# Side-chain swaps in a nanobody against a MarR family regulator

The target was a MarR family transcriptional regulator from Bacillaceae, possibly one domain of the full protein. Its site was mostly helical, mixing nonpolar patches with positively charged side chains.

Target sequence: MDRYFLSLTERLSLEEIEILNSLTSNEASNRFSARTKKEVQEESKLSEAKFRKILYRLEAMNFIEIVSGSKEHLMFVTEYGQNAIHTIYERRNA

Starting nanobody: EVQLVESGGGLVQAGGSLRLSCVASGISVETANMAWYRQPPGNERDWVATIFGDHIMYADSVKGRFTVSRDNAKNTLYLQMNSLEPEDTATYYCWDVDRDIWGQGTLVTVSS

Predicted complex (target, then binder):
């Protein structure tokens, strides 16, 4: 198992995990099924500042992508981010 | 105390090249989870690249044109930018991802 990947998963906060899980559960996994930042922020109940910090971290770790939509930016979970959630839940259920 | 200082920004013609530096103190660029972000005028910060250990990742918009590297002896992170386009115009920031420490940024302007 890739030690880099495992190290990243260990650095995720609960709020970051919840966002990745929400995107994964809603099948927001590519640019065609992406969700707006506004929708995801509202669902998370996080302040704008904290949500922005979380998005920067998830994006920098390549767990999400942010893309331009017709009116606003959209986000989706990458394959890498889906693998992170899978790995985290395997550890919790083990 | 962790500090990051970017430099090397300036005015460059389209098709040109520029190398940005991020000098770190209080952390090691060799082991830290570091990223480059950029903020175009009037826009939010956009991810450019991440380096953590021997893994480097790039945004699709810069892949093949930008290269991240570091000089551990100088504790400095670099961003080599080639084939610059006007849409690369932005303030460029380096960021310690886990410590949430940003530099003050360095302005890059690409003219046609």
């Amino acid at each position: 198992m890739d030690r880099y990947f495992l190290s990243l998963t260990e650095r995720l906060s609960l709020e970051e995990i919840e966002i990745l899980n929400s995107l994964t559960s809603n099948e927001a996994s590519n640019r065609f099924s992406a969700r707006t930042k506004k929708e995801v922020q509202e669902e998370s109940k996080l302040s704008e500042a904290k949500f922005r910090k979380i998005l920067y971290r998830l994006e920098a770790m390549n767990f999400i992508e942010i893309v331009s939509g017709s009116k606003e930016h959209l986000m989706f979970v990458t394959e890498y981010g889906q693998n992170a959630i899978h790995t985290i839940y395997e550890r919790r259920n083990a | 105390e962790v500090q990051l200082v970017e430099s090397g920004g300036g005015l460059v013609q389209a098709g040109g090249s520029l190398r940005l530096s991020c000098v770190a103190s209080g952390i090691s660029v060799e082991t830290a989870n570091m990223a480059w972000y950029r903020q175009p005028p009037g826009n939010e910060r956009d991810w450019v690249a991440t380096i953590f250990g021997d893994h480097i990742m790039y945004a699709d918009s810069v892949k093949g044109r930008f290269t991240v590297s570091r000089d551990n002896a100088k504790n400095t992170l670099y961003l080599q930018m080639n084939s610059l386009e006007p849409e690369d115009t932005a303030t460029y920031y380096c960021w310690d991802v886990d410590r949430d420490i940003w530099g003050q940024g360095t302005l890059v302007t690409v003219s046609s």

All structures and outcomes here were computed, and none was confirmed by experiment. Residues are numbered sequentially along each chain, not by an antibody scheme.

At the start, the nanobody's framework residues Tyr37, Arg45 and Trp102 gathered around target Tyr56. Its second binding loop, CDR2, reached target Tyr4, Leu8 and Ala60, while CDR3 faced target Arg11, Lys53 and Arg57. Each mutant was made from, and compared with, the best nanobody so far, called the working design.

1. Swapping Thr50 to Phe in CDR2 and Val97 to Ile in CDR3 made predicted affinity fall sharply. Thr50 had hydrogen-bonded to the backbone of target Ala60, and Val97 had rested against target Arg57. The larger side chains may have crowded the interface, but the mutant could not be placed reliably, so its contacts were unknown.

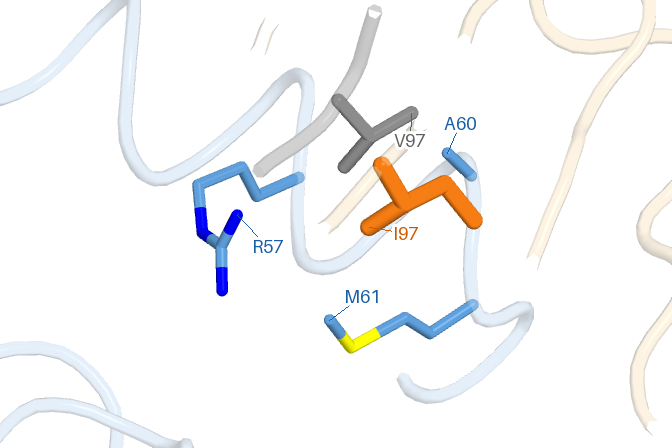
Val97 to Ile beside target Arg57, Ala60 and Met61, with the old side chain gray, the new one orange and target residues blue. Here and below, any dashes link polar atoms that lie close in one sampled model; the text counts only contacts that most of the models share.

2. With Thr50 to Tyr and Asp98 to Asn, predicted affinity fell steeply. Asp98, in CDR3, had formed salt bridges with target Arg11 and Arg57, which a neutral amide cannot do. No dependable complex emerged, and either the lost charge or the bulky ring could have been responsible.

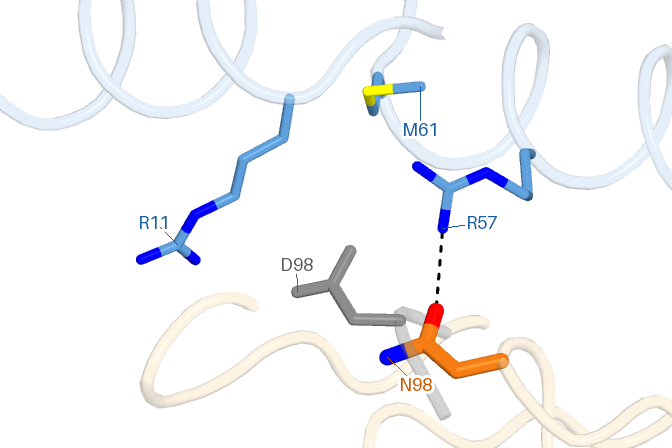
Asp98 to Asn beside target Arg11, Arg57 and Met61.

3. Val97 to Lys and Asp100 to Leu, both in CDR3, brought a large fall in predicted affinity. The pair put a positive charge where valine had touched target Arg57 and removed the acid that had paired with target Lys53. Mismatched charge was a plausible cause, although the mutant's placement was uncertain.

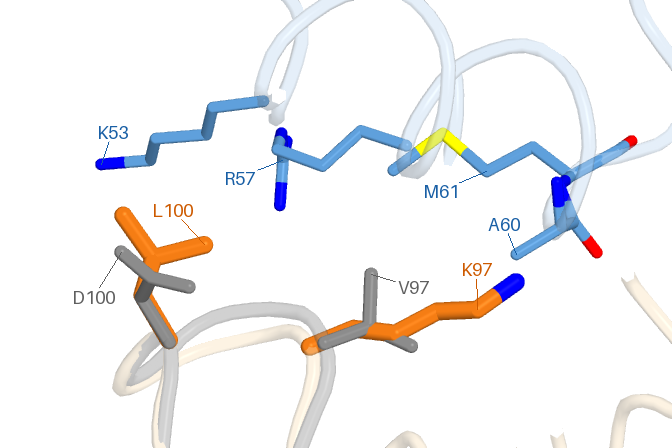
Val97 to Lys and Asp100 to Leu, laid onto the earlier design's pose, near target Lys53 and Arg57.

4. Asn33 to Phe in CDR1 came with Val97 to Ala, and predicted affinity rose. Asn33 had only grazed target Leu8 and Met61, whereas the ring settled against target Ala60 and Met61, probably a better match for that nonpolar surface. Ala97 stopped packing against target Arg57 but kept its backbone hydrogen bond to it. Both swaps entered the working design.

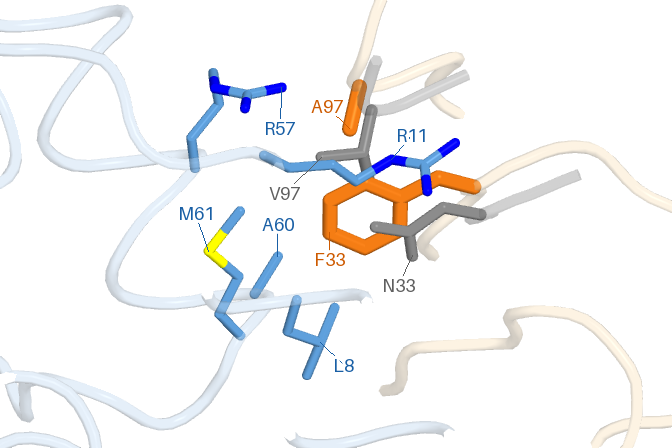
Asn33 to Phe and Val97 to Ala among target Leu8, Arg57, Ala60 and Met61.

5. Thr50 to Gly, on its own, caused a steep fall in predicted affinity. Glycine lost the hydrogen bond to target Ala60 and nearly all contact with it. This single swap suggested that threonine's hydroxyl, its close fit, or both mattered greatly.

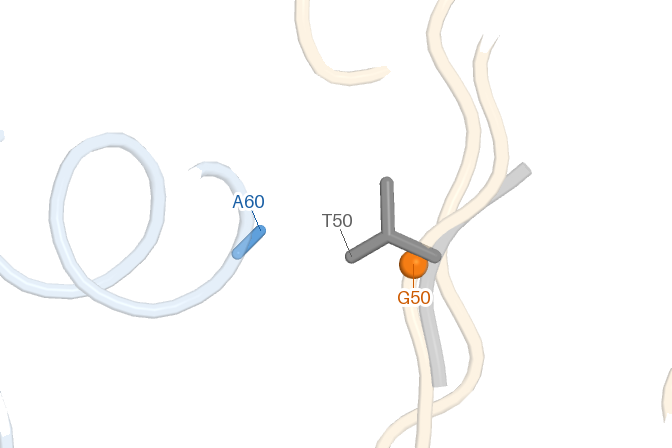
Thr50 to Gly beside target Ala60.

6. After Thr50 to Lys, predicted affinity fell a long way, and no trustworthy arrangement of the complex was found. A long, charged chain presumably could not reproduce threonine's short-range fit against target Ala60.

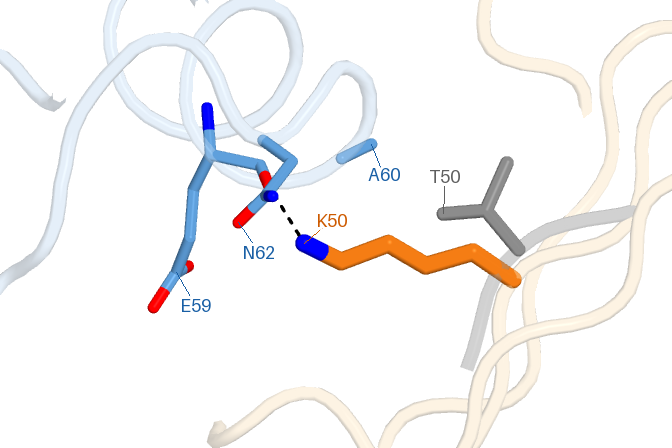
Thr50 to Lys near target Glu59, Ala60 and Asn62.

7. Pairing Phe33 to His with Asp100 to Glu made predicted affinity fall. The smaller, more polar histidine kept target Met61 but let go of Ala60, while the longer glutamate touched target Arg57 as well as Lys53. Poorer nonpolar coverage was one possible cause, but neither swap was tested alone.

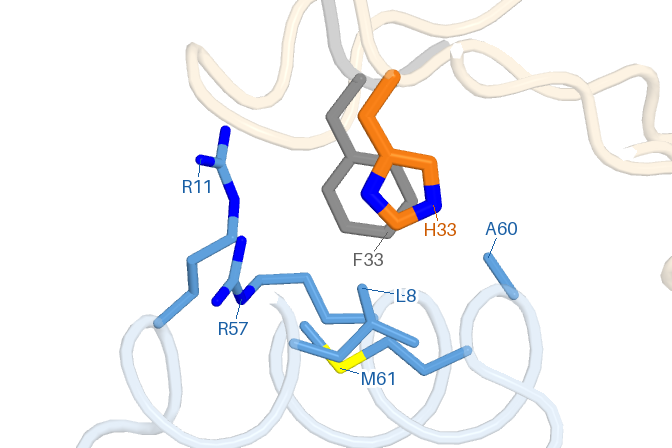
Phe33 to His near target Leu8, Ala60 and Met61.

8. Ala97 to Val restored the original residue, and predicted affinity rose. The backbone hydrogen bond to target Arg57 remained, binder Asp100 regained its salt bridge with target Lys53, and binder Phe33 traded target Ala60 for Arg11. Valine may have helped seat the loops. This became the working design, and since it differed from the start only by Asn33 to Phe, it also isolated that swap as a gain.

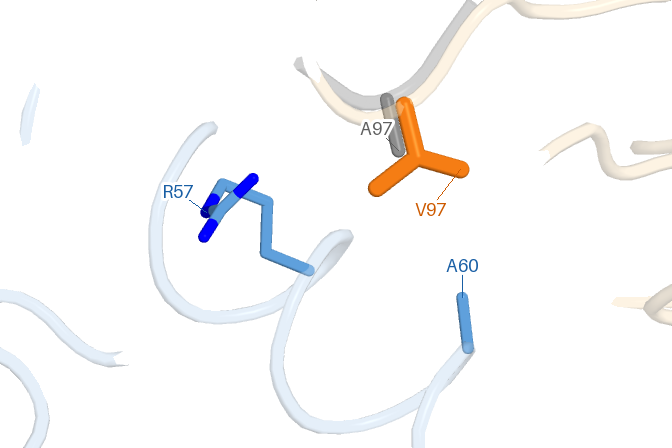
Ala97 to Val beside target Arg57 and Ala60.

9. The mutant with Phe33 to Tyr and Asp100 to Glu showed a sharp fall in predicted affinity. Tyrosine kept the ring's contacts and added a hydrogen bond to target Tyr4. However, Glu100 left target Lys53 for Arg57 without forming a salt bridge, and binder Tyr37 lost its hydrogen bond to target Glu59. These losses may have outweighed the new bond.

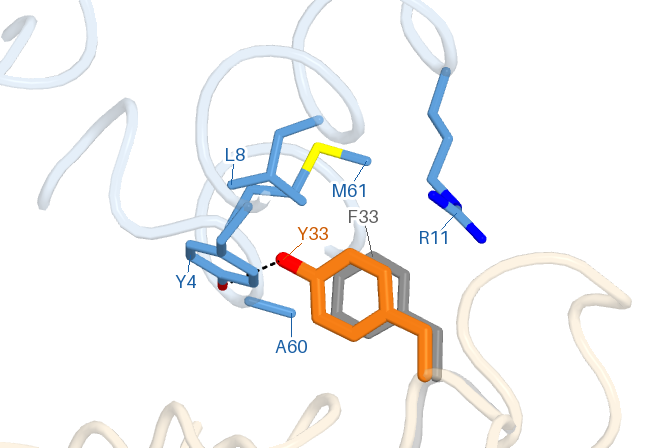
Phe33 to Tyr among target Tyr4, Leu8, Arg11 and Met61.

10. Phe52 to Tyr in CDR2 accompanied Asp98 to Asn, and predicted affinity fell heavily. Tyr52 gained hydrogen bonds to target Ser7 and Arg11, but Asn98 exchanged the salt bridges to target Arg11 and Arg57 for a hydrogen bond to the latter. As in mutant 2, lost charge was a suspect, though not an isolated one.

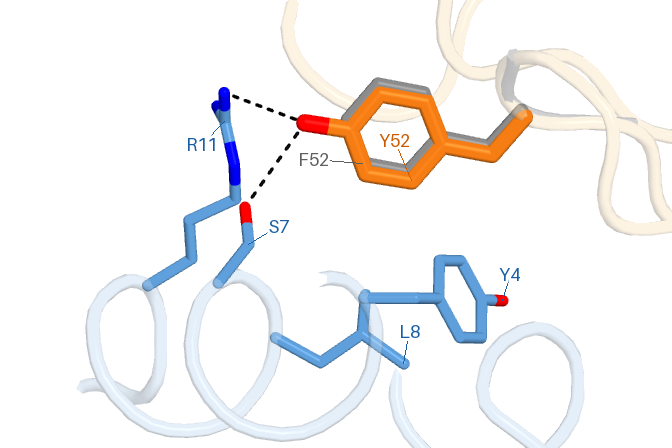
Phe52 to Tyr beside target Tyr4, Ser7, Leu8 and Arg11.

11. With Phe33 to Ser and Val97 to Leu, predicted affinity fell. Serine hydrogen-bonded to target Arg11 but gave up the ring's packing against target Leu8, Arg11 and Met61. Leu97 newly reached target Ala60, apparently without making up the difference.

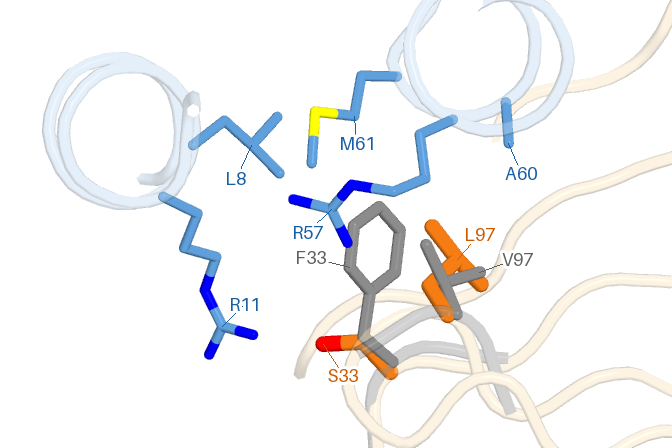
Phe33 to Ser and Val97 to Leu near target Leu8, Arg11, Arg57 and Ala60.

12. Thr50 to Arg plus Phe52 to Pro produced a large fall in predicted affinity. The mutant had no reliable position on the target. Arginine may have been too large beside target Ala60, while proline removed the ring lying against target Tyr4, Leu8 and Arg11 and could have distorted CDR2.

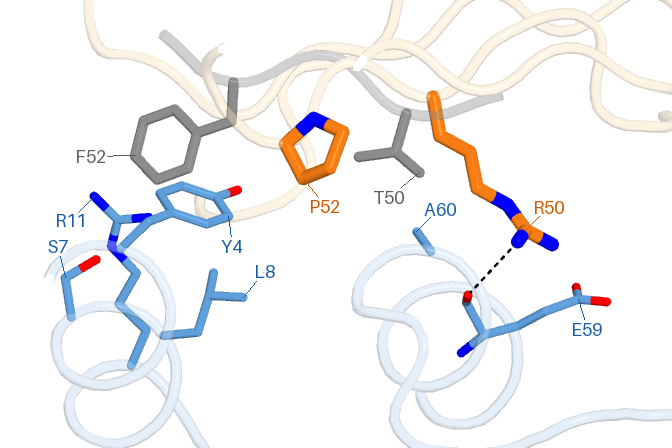
Thr50 to Arg and Phe52 to Pro near target Tyr4, Leu8, Arg11 and Ala60.

13. Val29 to Leu in CDR1 left predicted affinity about level. Neither side chain made lasting contact with the target, which probably explained the indifference. The swap was not kept.

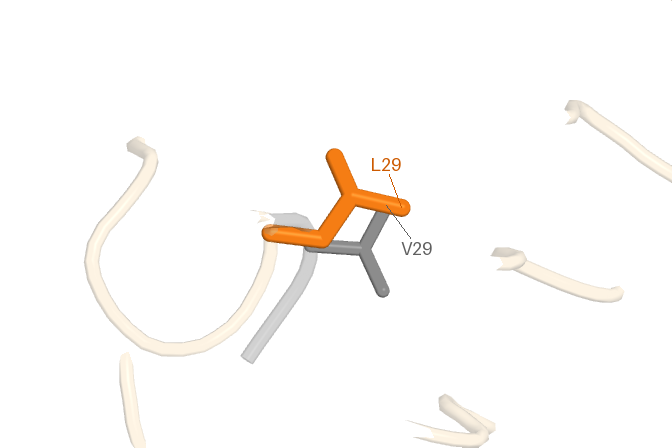
Val29 to Leu, with no target residue close enough to draw.

14. Following Phe33 to Arg and Val97 to Ile, predicted affinity fell sharply. Arg33 still touched target Leu8 but brought its positive charge close to target Arg11 and Arg57. Since Ile97 kept the backbone hydrogen bond to target Arg57, repulsion seemed the likelier cause.

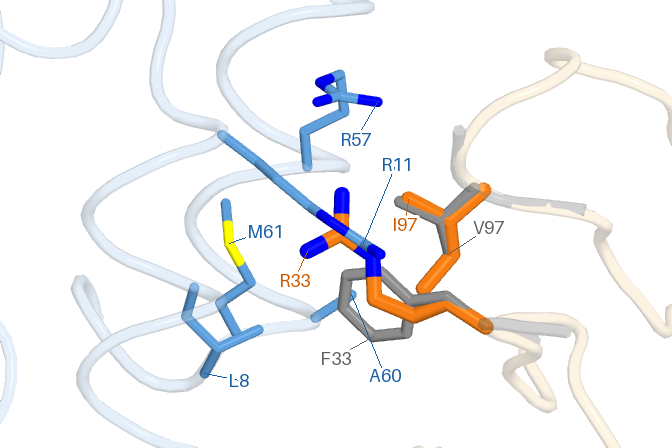
Phe33 to Arg and Val97 to Ile among target Leu8, Arg11 and Arg57.

15. Combining Val29 to Leu with Phe33 to Ile scarcely changed predicted affinity. Isoleucine lost target Met61 but still lay against Leu8 and Arg11, suggesting that a branched nonpolar side chain could stand in for the ring. The working design stayed as it was.

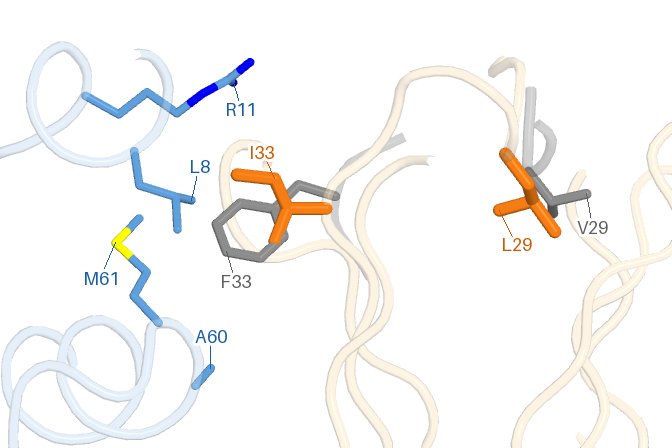
Phe33 to Ile and Val29 to Leu, with target Leu8, Arg11 and Met61.

16. With Thr31 to Asp and Phe33 to Ile, both in CDR1, predicted affinity held roughly steady. Position 31 had no persistent target contact before or after, and Ile33 again met target Leu8 and Arg11. Binder Asp54 gained a salt bridge with target Arg3, to no evident net benefit, and neither swap was kept.

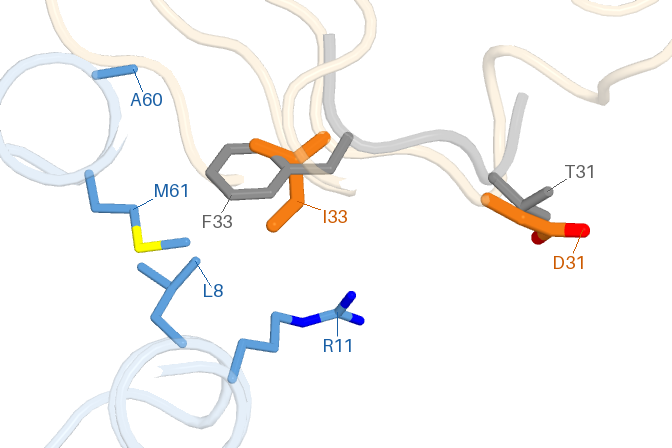
Phe33 to Ile and Thr31 to Asp, with target Leu8, Arg11 and Met61.

17. Phe33 to Gly and Asp100 to Phe led to a steep fall in predicted affinity. Glycine kept none of the old ring's contacts. Phe100 leaned on target Lys53 and Arg57 but could form no salt bridge, so the mutant probably paid for both lost packing and lost charge.

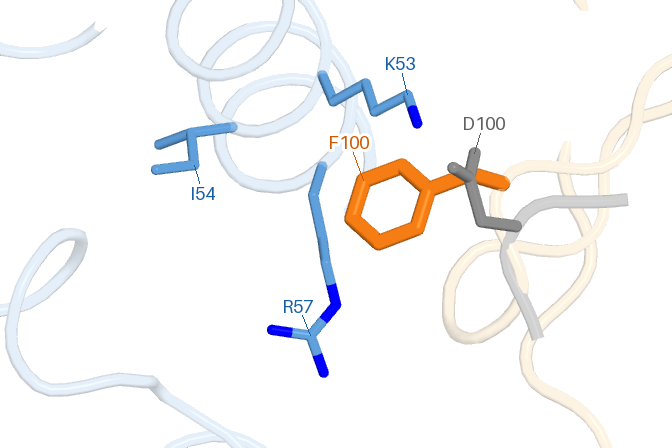
Asp100 to Phe beside target Lys53, Ile54 and Arg57.

18. When Phe33 to Trp was joined with Phe52 to Gln, predicted affinity fell. Despite its size, tryptophan touched target Leu8 and Arg11 but not Met61, and Gln52 retained only target Tyr4. Either the ring's bulk or glutamine's polarity may have suited this surface less well.

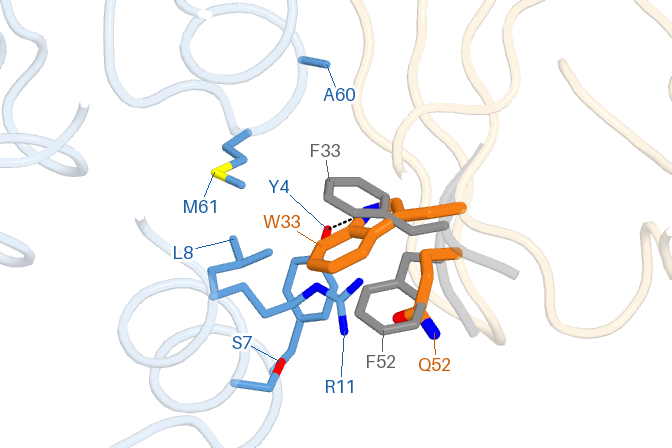
Phe33 to Trp and Phe52 to Gln near target Tyr4, Leu8, Arg11 and Met61.

19. Met34 to Leu in CDR1, together with Phe52 to Leu, made predicted affinity rise. Position 34 had no stable target contact in either form, and Leu52 kept target Tyr4 while losing Leu8 and Arg11, just as glutamine had. The contacts did not explain the gain, and neither swap could be credited alone. Both were kept.

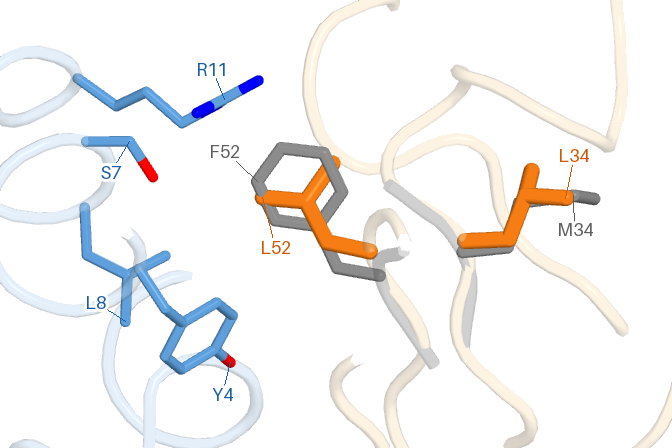
Phe52 to Leu and Met34 to Leu, with target Tyr4, Leu8 and Arg11.

Mutant 19 was the best design overall, carrying Asn33 to Phe, Met34 to Leu and Phe52 to Leu. Its interface was modelled with confidence, and its predicted affinity stood far above the start's.

Final nanobody: EVQLVESGGGLVQAGGSLRLSCVASGISVETAFLAWYRQPPGNERDWVATILGDHIMYADSVKGRFTVSRDNAKNTLYLQMNSLEPEDTATYYCWDVDRDIWGQGTLVTVSS

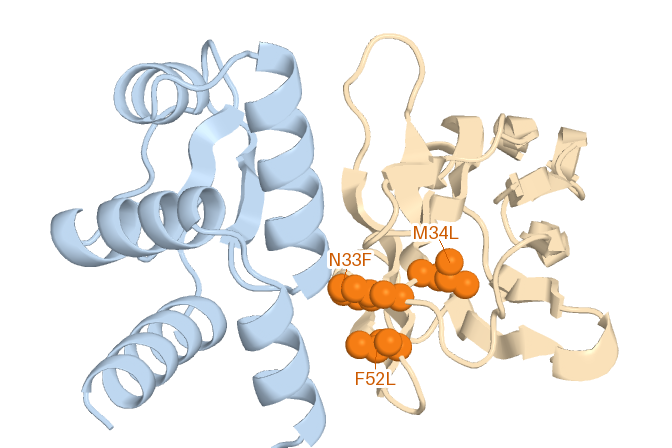
The whole final complex, with the target pale blue, the binder pale orange and side chains that differ from the start as orange spheres.

Against this target, the predictions favored a nonpolar side chain at binder position 33, Phe or about equally Ile, facing target Leu8 and Arg11. They favored Thr50 against target Ala60, and Val over Ala at position 97 beside target Arg57. Leu52 against target Tyr4 did well in company with Leu34. The aspartates at 98 and 100 appeared worth keeping opposite target Arg11, Arg57 and Lys53, although neither was changed alone. The binder's framework contacts and Trp95 around target Tyr56 persisted but went untested. The predictions disfavored every mutant that replaced Thr50 or either of those aspartates, and those that exchanged Phe33 for a tiny, polar or positively charged residue.